Mutating an antibody Fv against Pyrococcus furiosus ferredoxin

The antibody Fv in this study covered a patch of loops and short helical segments on ferredoxin, a small electron carrier from Pyrococcus furiosus. The patch mixed hydrophobic side chains with acidic ones and offered stretches of exposed backbone for hydrogen bonding. All structures and outcomes described here were computed from predicted models of the interface, and none was measured.

Target sequence: AWKVSVDQDTCIGDAICASLCPDVFEMNDEGKAQPKVEVIEDEELYNCAKEAMEACPVSAITIEEA

Starting Fv: VH: QVQLQQSGPRLVRPSQTLSLTCAISGDSVSNIFSHWSWIRQSPSRGLEWLGRTFYTSKWWNDYAVSVKSRITVNPDTSRNQFTLQLNSVTPEDTALYYCARVNILLYRNAFDYWGQGTLVTVSS VL: QSALTQPASVSGSPGQSITISCTGTSSDVRYWNIVSWYQQHPDKAPKVLLYDATKRPSGVSSRFSGSKSGNTASLTISGLQAEDQADYHCSSYDSSKKRVFGGGTKLTVL

This is the structural model for those sequences.
């Protein structure tokens, strides 16, 4: 299982992660990405989230094993 | 090949609404990897980003602080275009207006295609 | 006042190299991973030259290169040619996380 977080102070609202991985990420009312769920158990969702994390230009996404 | 075609020039009187259209070919306004922006250019302020619209699981808008209270950017999926509405204009809104695309898979946050530009003059 | 500062003008002779700077007020180096550069000839829309500070889109000459250090990004044009005479703009994000452009730099090729 994996825990996903998005640093709200660092996020620039480019929506790259919500576009690449809409099952894991959404845009919040402040125009920043946030996870839809705190914990991922599905390996396909993990791979999607990892792709979004690596594409983030400001490194705002963190994925930790839980 | 992506092309962005803007509607022609506008003379707009102070306090009225500036309205522009950007027609898209070679891409879809609802493409989840494309973001659609309006940018203006004037001698005094240079290039100034105004706002964007884009679709993920729903339509989202993002506007510059300086114009947030007056601006609307709307998609039109049936005509494959997006529009700019800027309310309550003053002569300081006189500028050359561009629409532009970002494709987040291709060149990340960079604007890779631009419209031809529309000169809008706000004058009584 | 732009959040990104560029020199108003630079000049060089054919064959030389020149560098245009783009300096912000933030010391957070992560903003400088997302700088883009645009070339704009008179009466034309801007054209992207670089993204992610150093990367070239397909079709952009290797004479255009980018770098970053601290709160400054730089565009270097080597082997100057007459057609390089244009305005050059940098773009990134401000402290409110909104898109901003530098004030622009006019390059004259003498």
């Amino acid at each position: 299982a994996w825990k996903v977080s998005v640093d709200q102070d660092t996020c620039i609202g480019d929506a790259i992660c919500a576009s690449l991985c809409p099952d894991v990420f959404e845009m919040n009312d402040e125009g920043k990405a946030q996870p839809k769920v705190e914990v991922i158990e599905d390996e396909e969702l993990y791979n999607c989230a990892k792709e979004a994390m690596e594409a983030c230009p400001v490194s705002a996404i963190t994925i930790e094993e839980a | 090949q992506v092309q962005l075609q803007q509607s022609g020039p506008r003379l707009v009187r102070p306090s009225q609404t500036l309205s522009l259209t950007c027609a898209i070919s070679g891409d879809s306004v609802s493409n989840i990897f494309s973001h659609w922006s309006w940018i203006r250019q004037s001698p005094s302020r240079g290039l100034e980003w105004l706002g964007r619209t884009f679709y993920t699981s729903k339509w989202w808008n993002d506007y510059a602080v300086s114009v947030k209270s007056r601006i609307t950017v709307n998609p039109d999926t049936s005509r494959n275009q997006f529009t700019l509405q800027l309310n309550s204009v003053t002569p300081e809104d006189t500028a050359l207006y561009y629409c532009a695309r970002v494709n987040i898979l291709l060149y990340r946050n960079a604007f890779d295609y631009w419209g031809q530009g529309t000169l809008v003059t706000v004058s009584s | 006042q732009s959040a990104l500062t560029q020199p108003a003008s630079v000049s060089g002779s054919p064959g030389q190299s020149i560098t245009i700077s783009c300096t912000g007020t933030s010391s957070d180096v992560r903003y400088w991973n997302i700088v883009s550069w645009y070339q704009q000839h008179p009466d034309k829309a801007p054209k992207v030259l670089l993204y992610d500070a150093t990367k070239r889109p397909s079709g952009v000459s290797s004479r255009f290169s980018g770098s970053k250090s601290g709160n400054t990004a730089s565009l270097t044009i080597s082997g100057l040619q007459a057609e390089d005479q244009a305005d050059y703009h940098c773009s990134s994000y401000d402290s409110s996380k909104k898109r901003v452009f530098g004030g622009g730099t006019k390059l004259t090729v003498l």

Residues are numbered sequentially along each chain, not by an antibody scheme. At the start, heavy-chain H35, F54, I104 and T56 lay against target D14, A15, I16 and A18, respectively, while heavy-chain F33 covered target S19 and L20. The light chain met target D9, T10, I12, P57 and V58. Each step mutated the current lead, initially this starting design, and was compared with it.

Step 1 made light-chain Y93F, and predicted binding was unchanged. Both tyrosine and phenylalanine rested against target I12 from this CDR-L3 position, which suggests that the hydroxyl added little to a hydrophobic contact. The mutation was not kept.

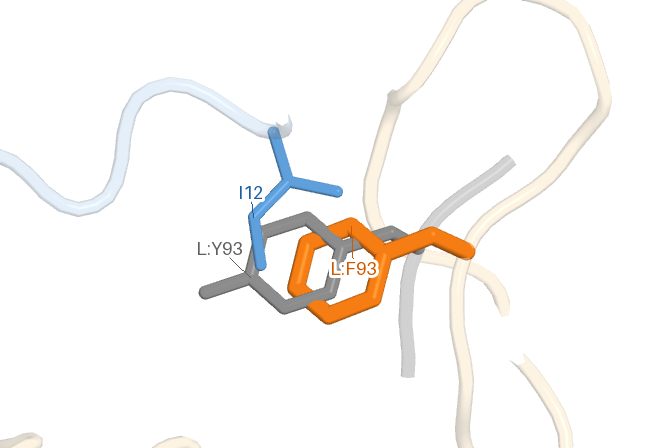
Light-chain Y93F beside target I12, with the old side chain gray, the new one orange and the target blue. Only one of the repeated predictions is pictured each time, with dashes for its possible hydrogen bonds; the text follows the consensus of the predictions, so the two can differ.

Step 2, light-chain R30N in CDR-L1, was predicted to be neutral. Arginine had touched and hydrogen-bonded to target T10, whereas asparagine lay against target V58 and bonded to its backbone. One polar contact apparently substituted for another, and the current lead stayed.

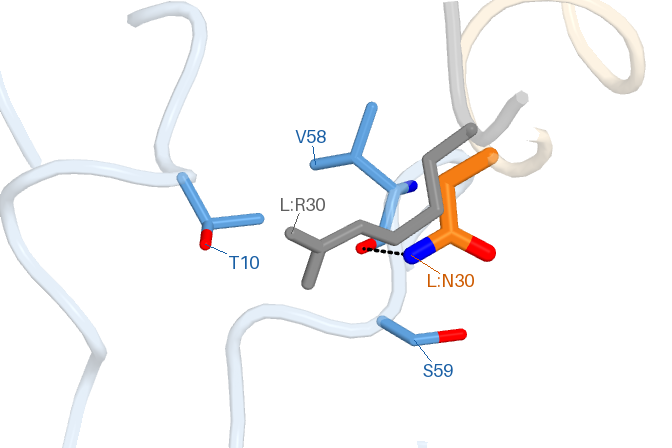
Light-chain R30N with target T10, V58 and S59.

Heavy-chain F33R, in step 3, was neither favored nor disfavored by the calculation. The CDR-H1 ring's contacts with target S19 and L20 gave way to a hydrogen bond to the S19 backbone. Heavy-chain R52 also engaged target D14, so new polar contacts may have offset the lost packing. The phenylalanine was retained.

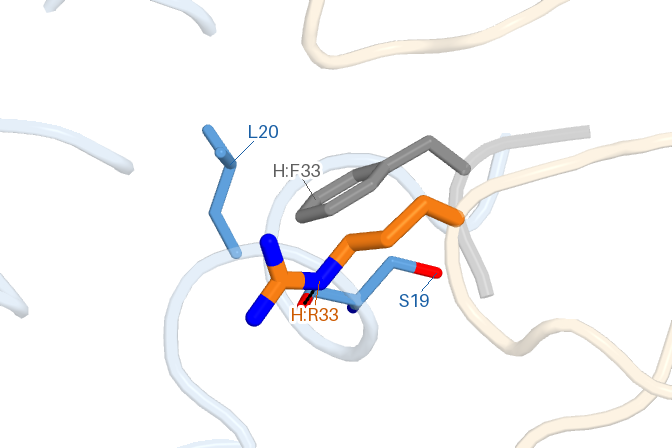
Heavy-chain F33R with target S19 and L20.

Step 4 introduced heavy-chain R52N in CDR-H2 and left predicted binding unchanged. Arginine had hydrogen-bonded to the backbone of target G13. The mutant could not be placed reliably, so contacts could not explain the result, and it was set aside.

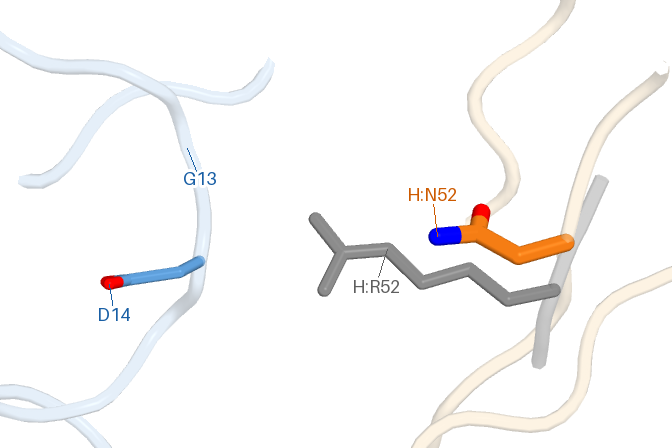
Heavy-chain R52N with target G13 and D14.

With light-chain K97G, step 5 gave a design about as likely to bind, by the model. The CDR-L3 lysine had bonded to the backbone of target D9 and lain along T10 and I12, while glycine only grazed I12 and G13. The Fv shifted, and new hydrogen bonds from the heavy chain to target D14 and S19 may have compensated. The lysine stayed.

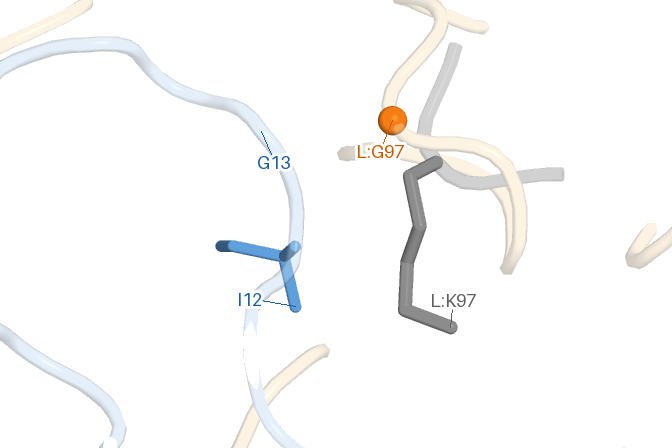
Light-chain K97G with target I12 and G13, the old binder laid onto the new pose.

Step 6 combined heavy-chain H35Q/I104P with light-chain Y93F/K97G, and the set was predicted to be neutral. The CDR-H3 proline kept isoleucine's contact with target I16, but the other new residues only brushed the region around target I12 and D14, where their predecessors had packed. The pose shifted, and CDR-H2 gained contacts with target E26, M27 and K36, perhaps balancing the losses. None of these mutations was carried forward.

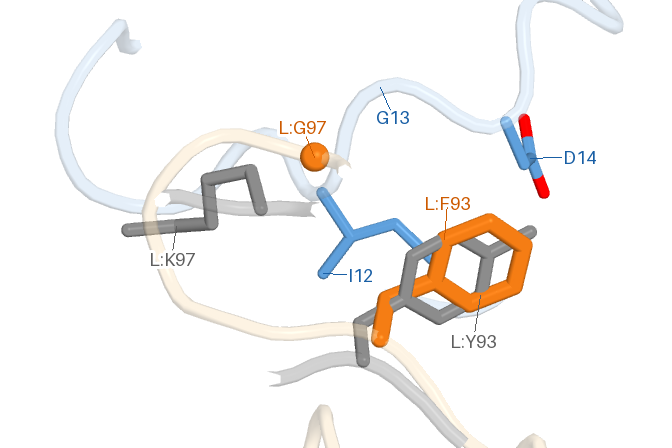
Light-chain Y93F/K97G with target I12, G13 and D14, the old binder laid onto the new pose.

In step 7, heavy-chain I32F left predicted binding where it was. This CDR-H1 residue had bonded to target S19 through its own backbone, which in principle needs no particular side chain. The mutant's pose was too uncertain to confirm that explanation, and isoleucine remained.

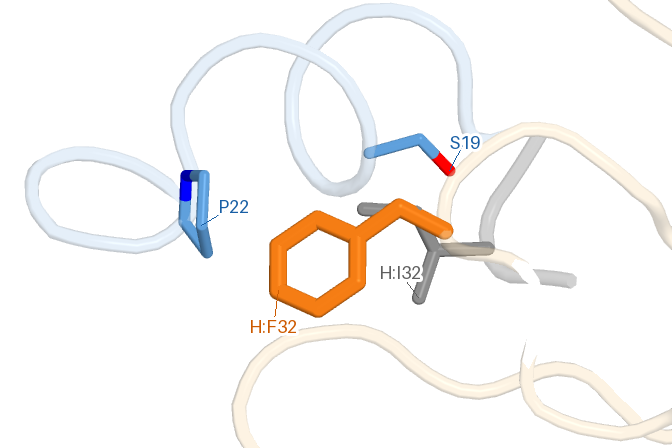
Heavy-chain I32F with target S19 and P22.

Step 8, heavy-chain F54M, was expected to give neither a stronger nor a weaker binder. The CDR-H2 ring had pressed on target A15, whereas methionine only skimmed G13, D14 and A15. Hydrogen bonds gained elsewhere, including one from heavy-chain N109 to target D14, may have made up the difference. The current lead was unaltered.

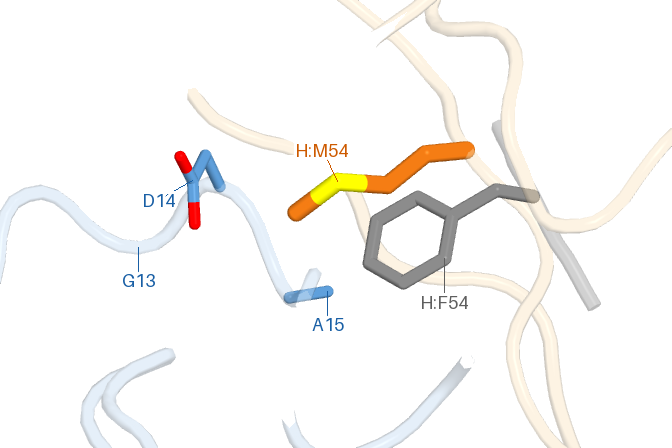
Heavy-chain F54M with target G13, D14 and A15.

Heavy-chain W60Q followed in step 9 and was predicted to be neutral. The CDR-H2 tryptophan had made only glancing contact with target M27 and N28, so there may have been little to lose. Glutamine had no dependable placement and was not adopted.

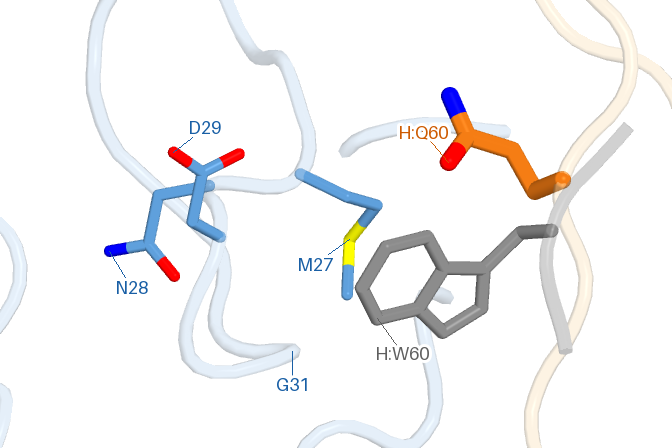
Heavy-chain W60Q with target M27, N28, D29 and G31.

Step 10 tried light-chain R30S, with predicted binding unchanged, and it was not kept. The serine's contacts were uncertain, but together with step 2 the result suggested that arginine's hold on target T10 was dispensable.

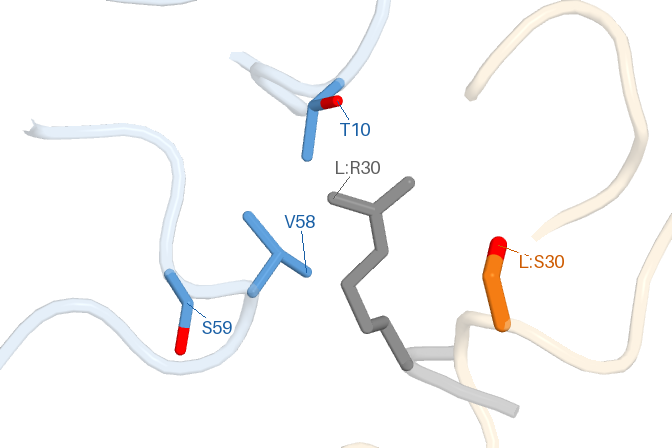
Light-chain R30S with target T10, V58 and S59.

Step 11 placed heavy-chain R108W in CDR-H3, and the calculation favored neither version. Arginine had hydrogen-bonded to the backbone of target A55. Without a trustworthy pose for the mutant, the tolerance of so different a side chain went unexplained, and arginine stayed.

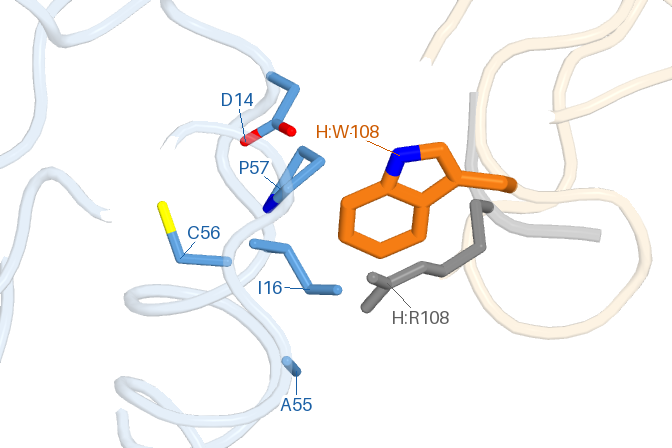
Heavy-chain R108W with target D14, I16, A55, C56 and P57.

Step 12 made heavy-chain I104M, and predicted binding was improved. Isoleucine had contacted only target I16, while methionine reached D14 and P57 as well. A longer, unbranched side chain probably followed this surface better than one branched close to the backbone. Nearby, heavy-chain F33 gained contact with target I16. This design became the current lead.

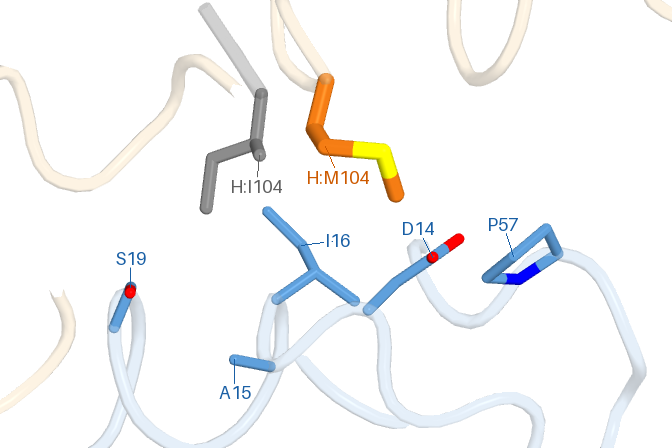
Heavy-chain I104M with target D14, A15, I16, S19 and P57.

Step 13 joined heavy-chain T56N/W60F/N109L to light-chain R30M, a combination favored by the calculation. In CDR-H2, heavy-chain N56 kept threonine's contact with target A15 and its hydrogen bond to S19, while trading A18 for M27. Heavy-chain F60 sat on target M27 and G31, as tryptophan had come to do in the current lead. Heavy-chain L109 gave up a hydrogen bond to target D14 but stayed against P57, a suitable partner for a nonpolar side chain. Light-chain M30 left target T10 for the hydrophobic V58.

A salt bridge also appeared between heavy-chain K58 and target D29. This step alone could not assign the gain to any one mutation, and all four were carried forward.

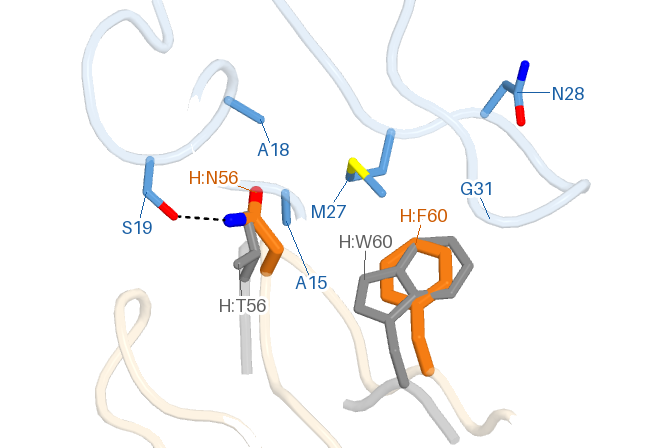
Heavy-chain T56N/W60F with target A15, A18, S19, M27, N28 and G31.

Step 14 combined heavy-chain I32N/H35K/K58A with light-chain Y93L, and predicted binding was greatly reduced. The original residues had engaged target S19, D14, D29 and I12, respectively, and the mutant gave no reliable pose. Alanine could not have kept the salt bridge to target D29, but with so much of the interface disturbed at once, no single mutation could be blamed. The set was discarded.

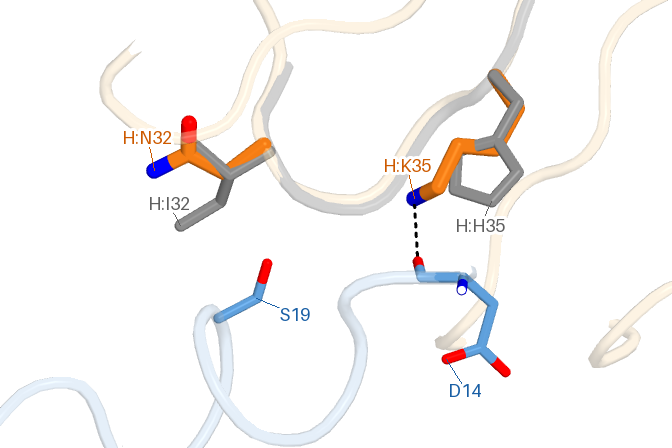
Heavy-chain I32N/H35K with target D14 and S19.

Heavy-chain K58R, in step 15, was predicted to be slightly beneficial. Arginine preserved lysine's salt bridge from CDR-H2 to target D29 and added hydrogen bonds to the backbone of M27 and N28. Its broad guanidinium group can donate hydrogen bonds in several directions while keeping the positive charge, which may explain the small gain. The mutation entered the current lead.

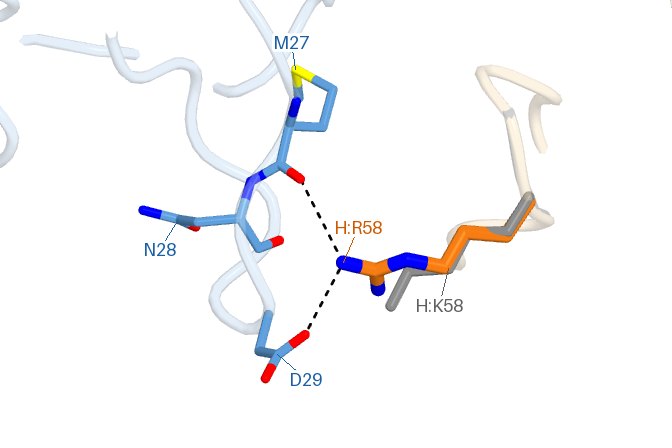
Heavy-chain K58R with target M27, N28 and D29.

Step 16 made the reversion heavy-chain F60W, which was expected to give a weaker binder. Either ring lay on target M27 and G31, but with tryptophan the neighbors lost contacts: heavy-chain R52 with the target G13 backbone, heavy-chain N56 with target M27, and heavy-chain R58 with the target N28 backbone. The larger ring may have kept CDR-H2 from settling closely. Phenylalanine was kept, now with direct support for this part of step 13.

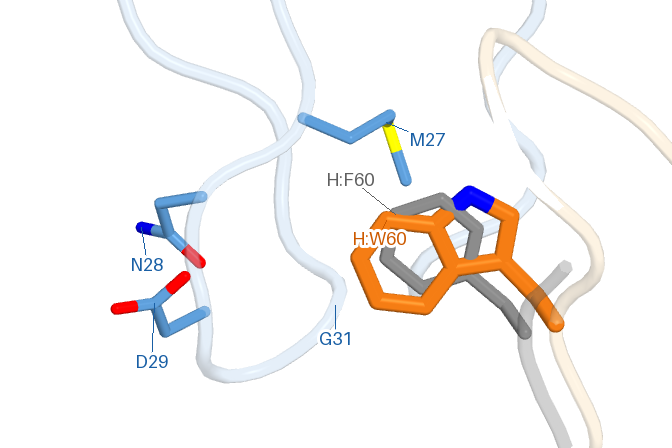
Heavy-chain F60W with target M27, N28, D29 and G31.

With heavy-chain M104E, step 17 produced a design more likely to bind, by the model. Glutamate lay against target D14 and I16, as methionine did in the current lead, but brought its negative charge close to that of D14. Heavy-chain R58 also lost its bond to the target N28 backbone. Both changes would ordinarily be unfavorable, so the contacts did not explain the gain. The glutamate was carried forward.

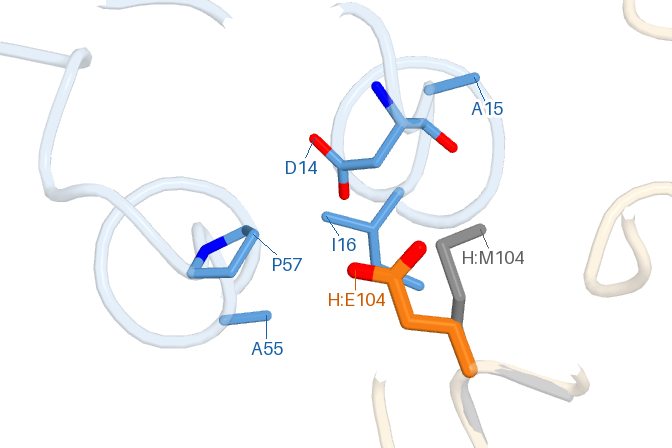
Heavy-chain M104E with target D14, A15, I16, A55 and P57.

Step 18, heavy-chain N56S, left predicted binding unchanged. Asparagine had hydrogen-bonded to target S19 and leaned on M27, whereas the shorter serine scarcely reached A15, A18 and M27. Those contacts were perhaps worth little, or were offset by a new one between heavy-chain R108 and target P57. Asparagine remained.

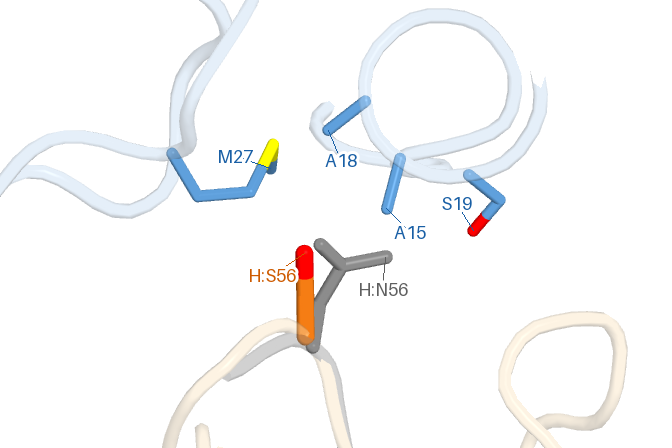
Heavy-chain N56S with target A15, A18, S19 and M27.

Step 19 paired heavy-chain I32T/R58Q/E104D with light-chain K97I and was strongly disfavored by the calculation. Heavy-chain T32 kept its backbone bond to target S19 and exchanged packing for further hydrogen bonding there. Heavy-chain Q58 lost the salt bridge to target D29. Heavy-chain D104 still touched target I16 but no longer packed against D14, while staying near its charge. Light-chain I97 held target I12 but lost T10 and the bond to the D9 backbone. The missing salt bridge and the shorter acid were plausible causes, though neither was isolated, and the set was dropped.

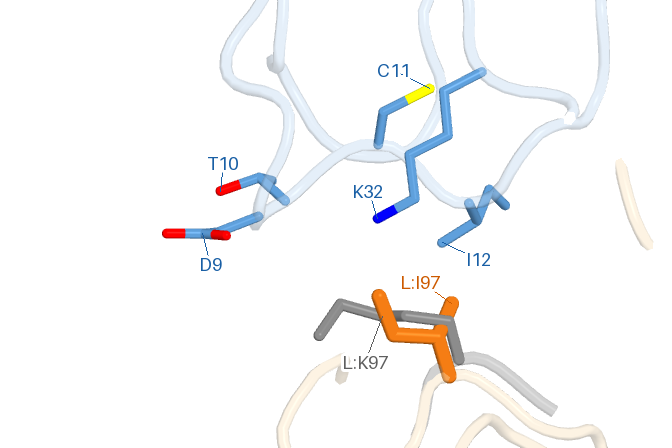
Light-chain K97I with target D9, T10, C11, I12 and K32.

The best design overall was the one from step 17, carrying heavy-chain T56N/K58R/W60F/I104E/N109L and light-chain R30M. It was expected to be a far stronger binder than the starting Fv, and its interface was predicted with confidence.

Final Fv: VH: QVQLQQSGPRLVRPSQTLSLTCAISGDSVSNIFSHWSWIRQSPSRGLEWLGRTFYNSRWFNDYAVSVKSRITVNPDTSRNQFTLQLNSVTPEDTALYYCARVNELLYRLAFDYWGQGTLVTVSS VL: QSALTQPASVSGSPGQSITISCTGTSSDVMYWNIVSWYQQHPDKAPKVLLYDATKRPSGVSSRFSGSKSGNTASLTISGLQAEDQADYHCSSYDSSKKRVFGGGTKLTVL

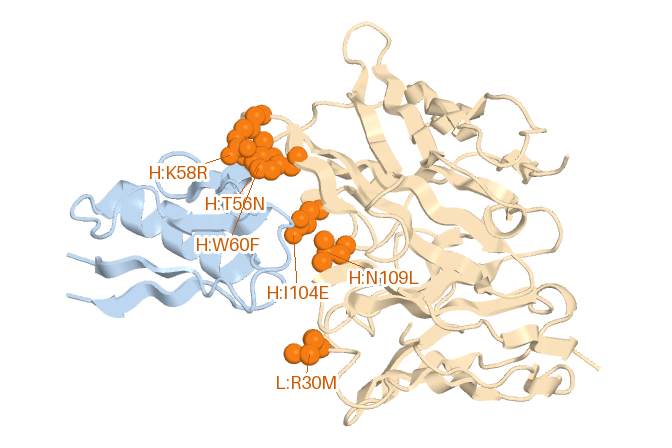
The whole final complex, with the target pale blue, the binder pale orange and the side chains that differ from the start as orange spheres.

Against this ferredoxin, the predictions favored a long, unbranched side chain at heavy-chain 104, spanning target D14 and I16. Methionine was preferred to isoleucine and glutamate to methionine, although the benefit of the charge remained unexplained. In CDR-H2 they favored a positive residue at heavy-chain 58 facing target D29, with arginine slightly ahead of lysine, and phenylalanine over tryptophan at heavy-chain 60 against target M27 and G31. Nonpolar contacts filled out the modelled interface: heavy-chain F33 on target I16 and L20, heavy-chain L109 and light-chain I34 on target P57, and light-chain Y31 and Y93 on target I12. Heavy-chain H35, R52 and R108 and light-chain K97 bonded to exposed target backbone.

Light-chain 30 and heavy-chain 56 tolerated different side chains, as did many contact positions when changed singly in the starting design. The predictions argued against extra bulk at heavy-chain 60 once CDR-H2 was closely engaged. They argued most strongly against sets of mutations that removed the positive charge at heavy-chain 58 while also replacing heavy-chain I32 and other contact residues, though the share of each in those losses was unknown.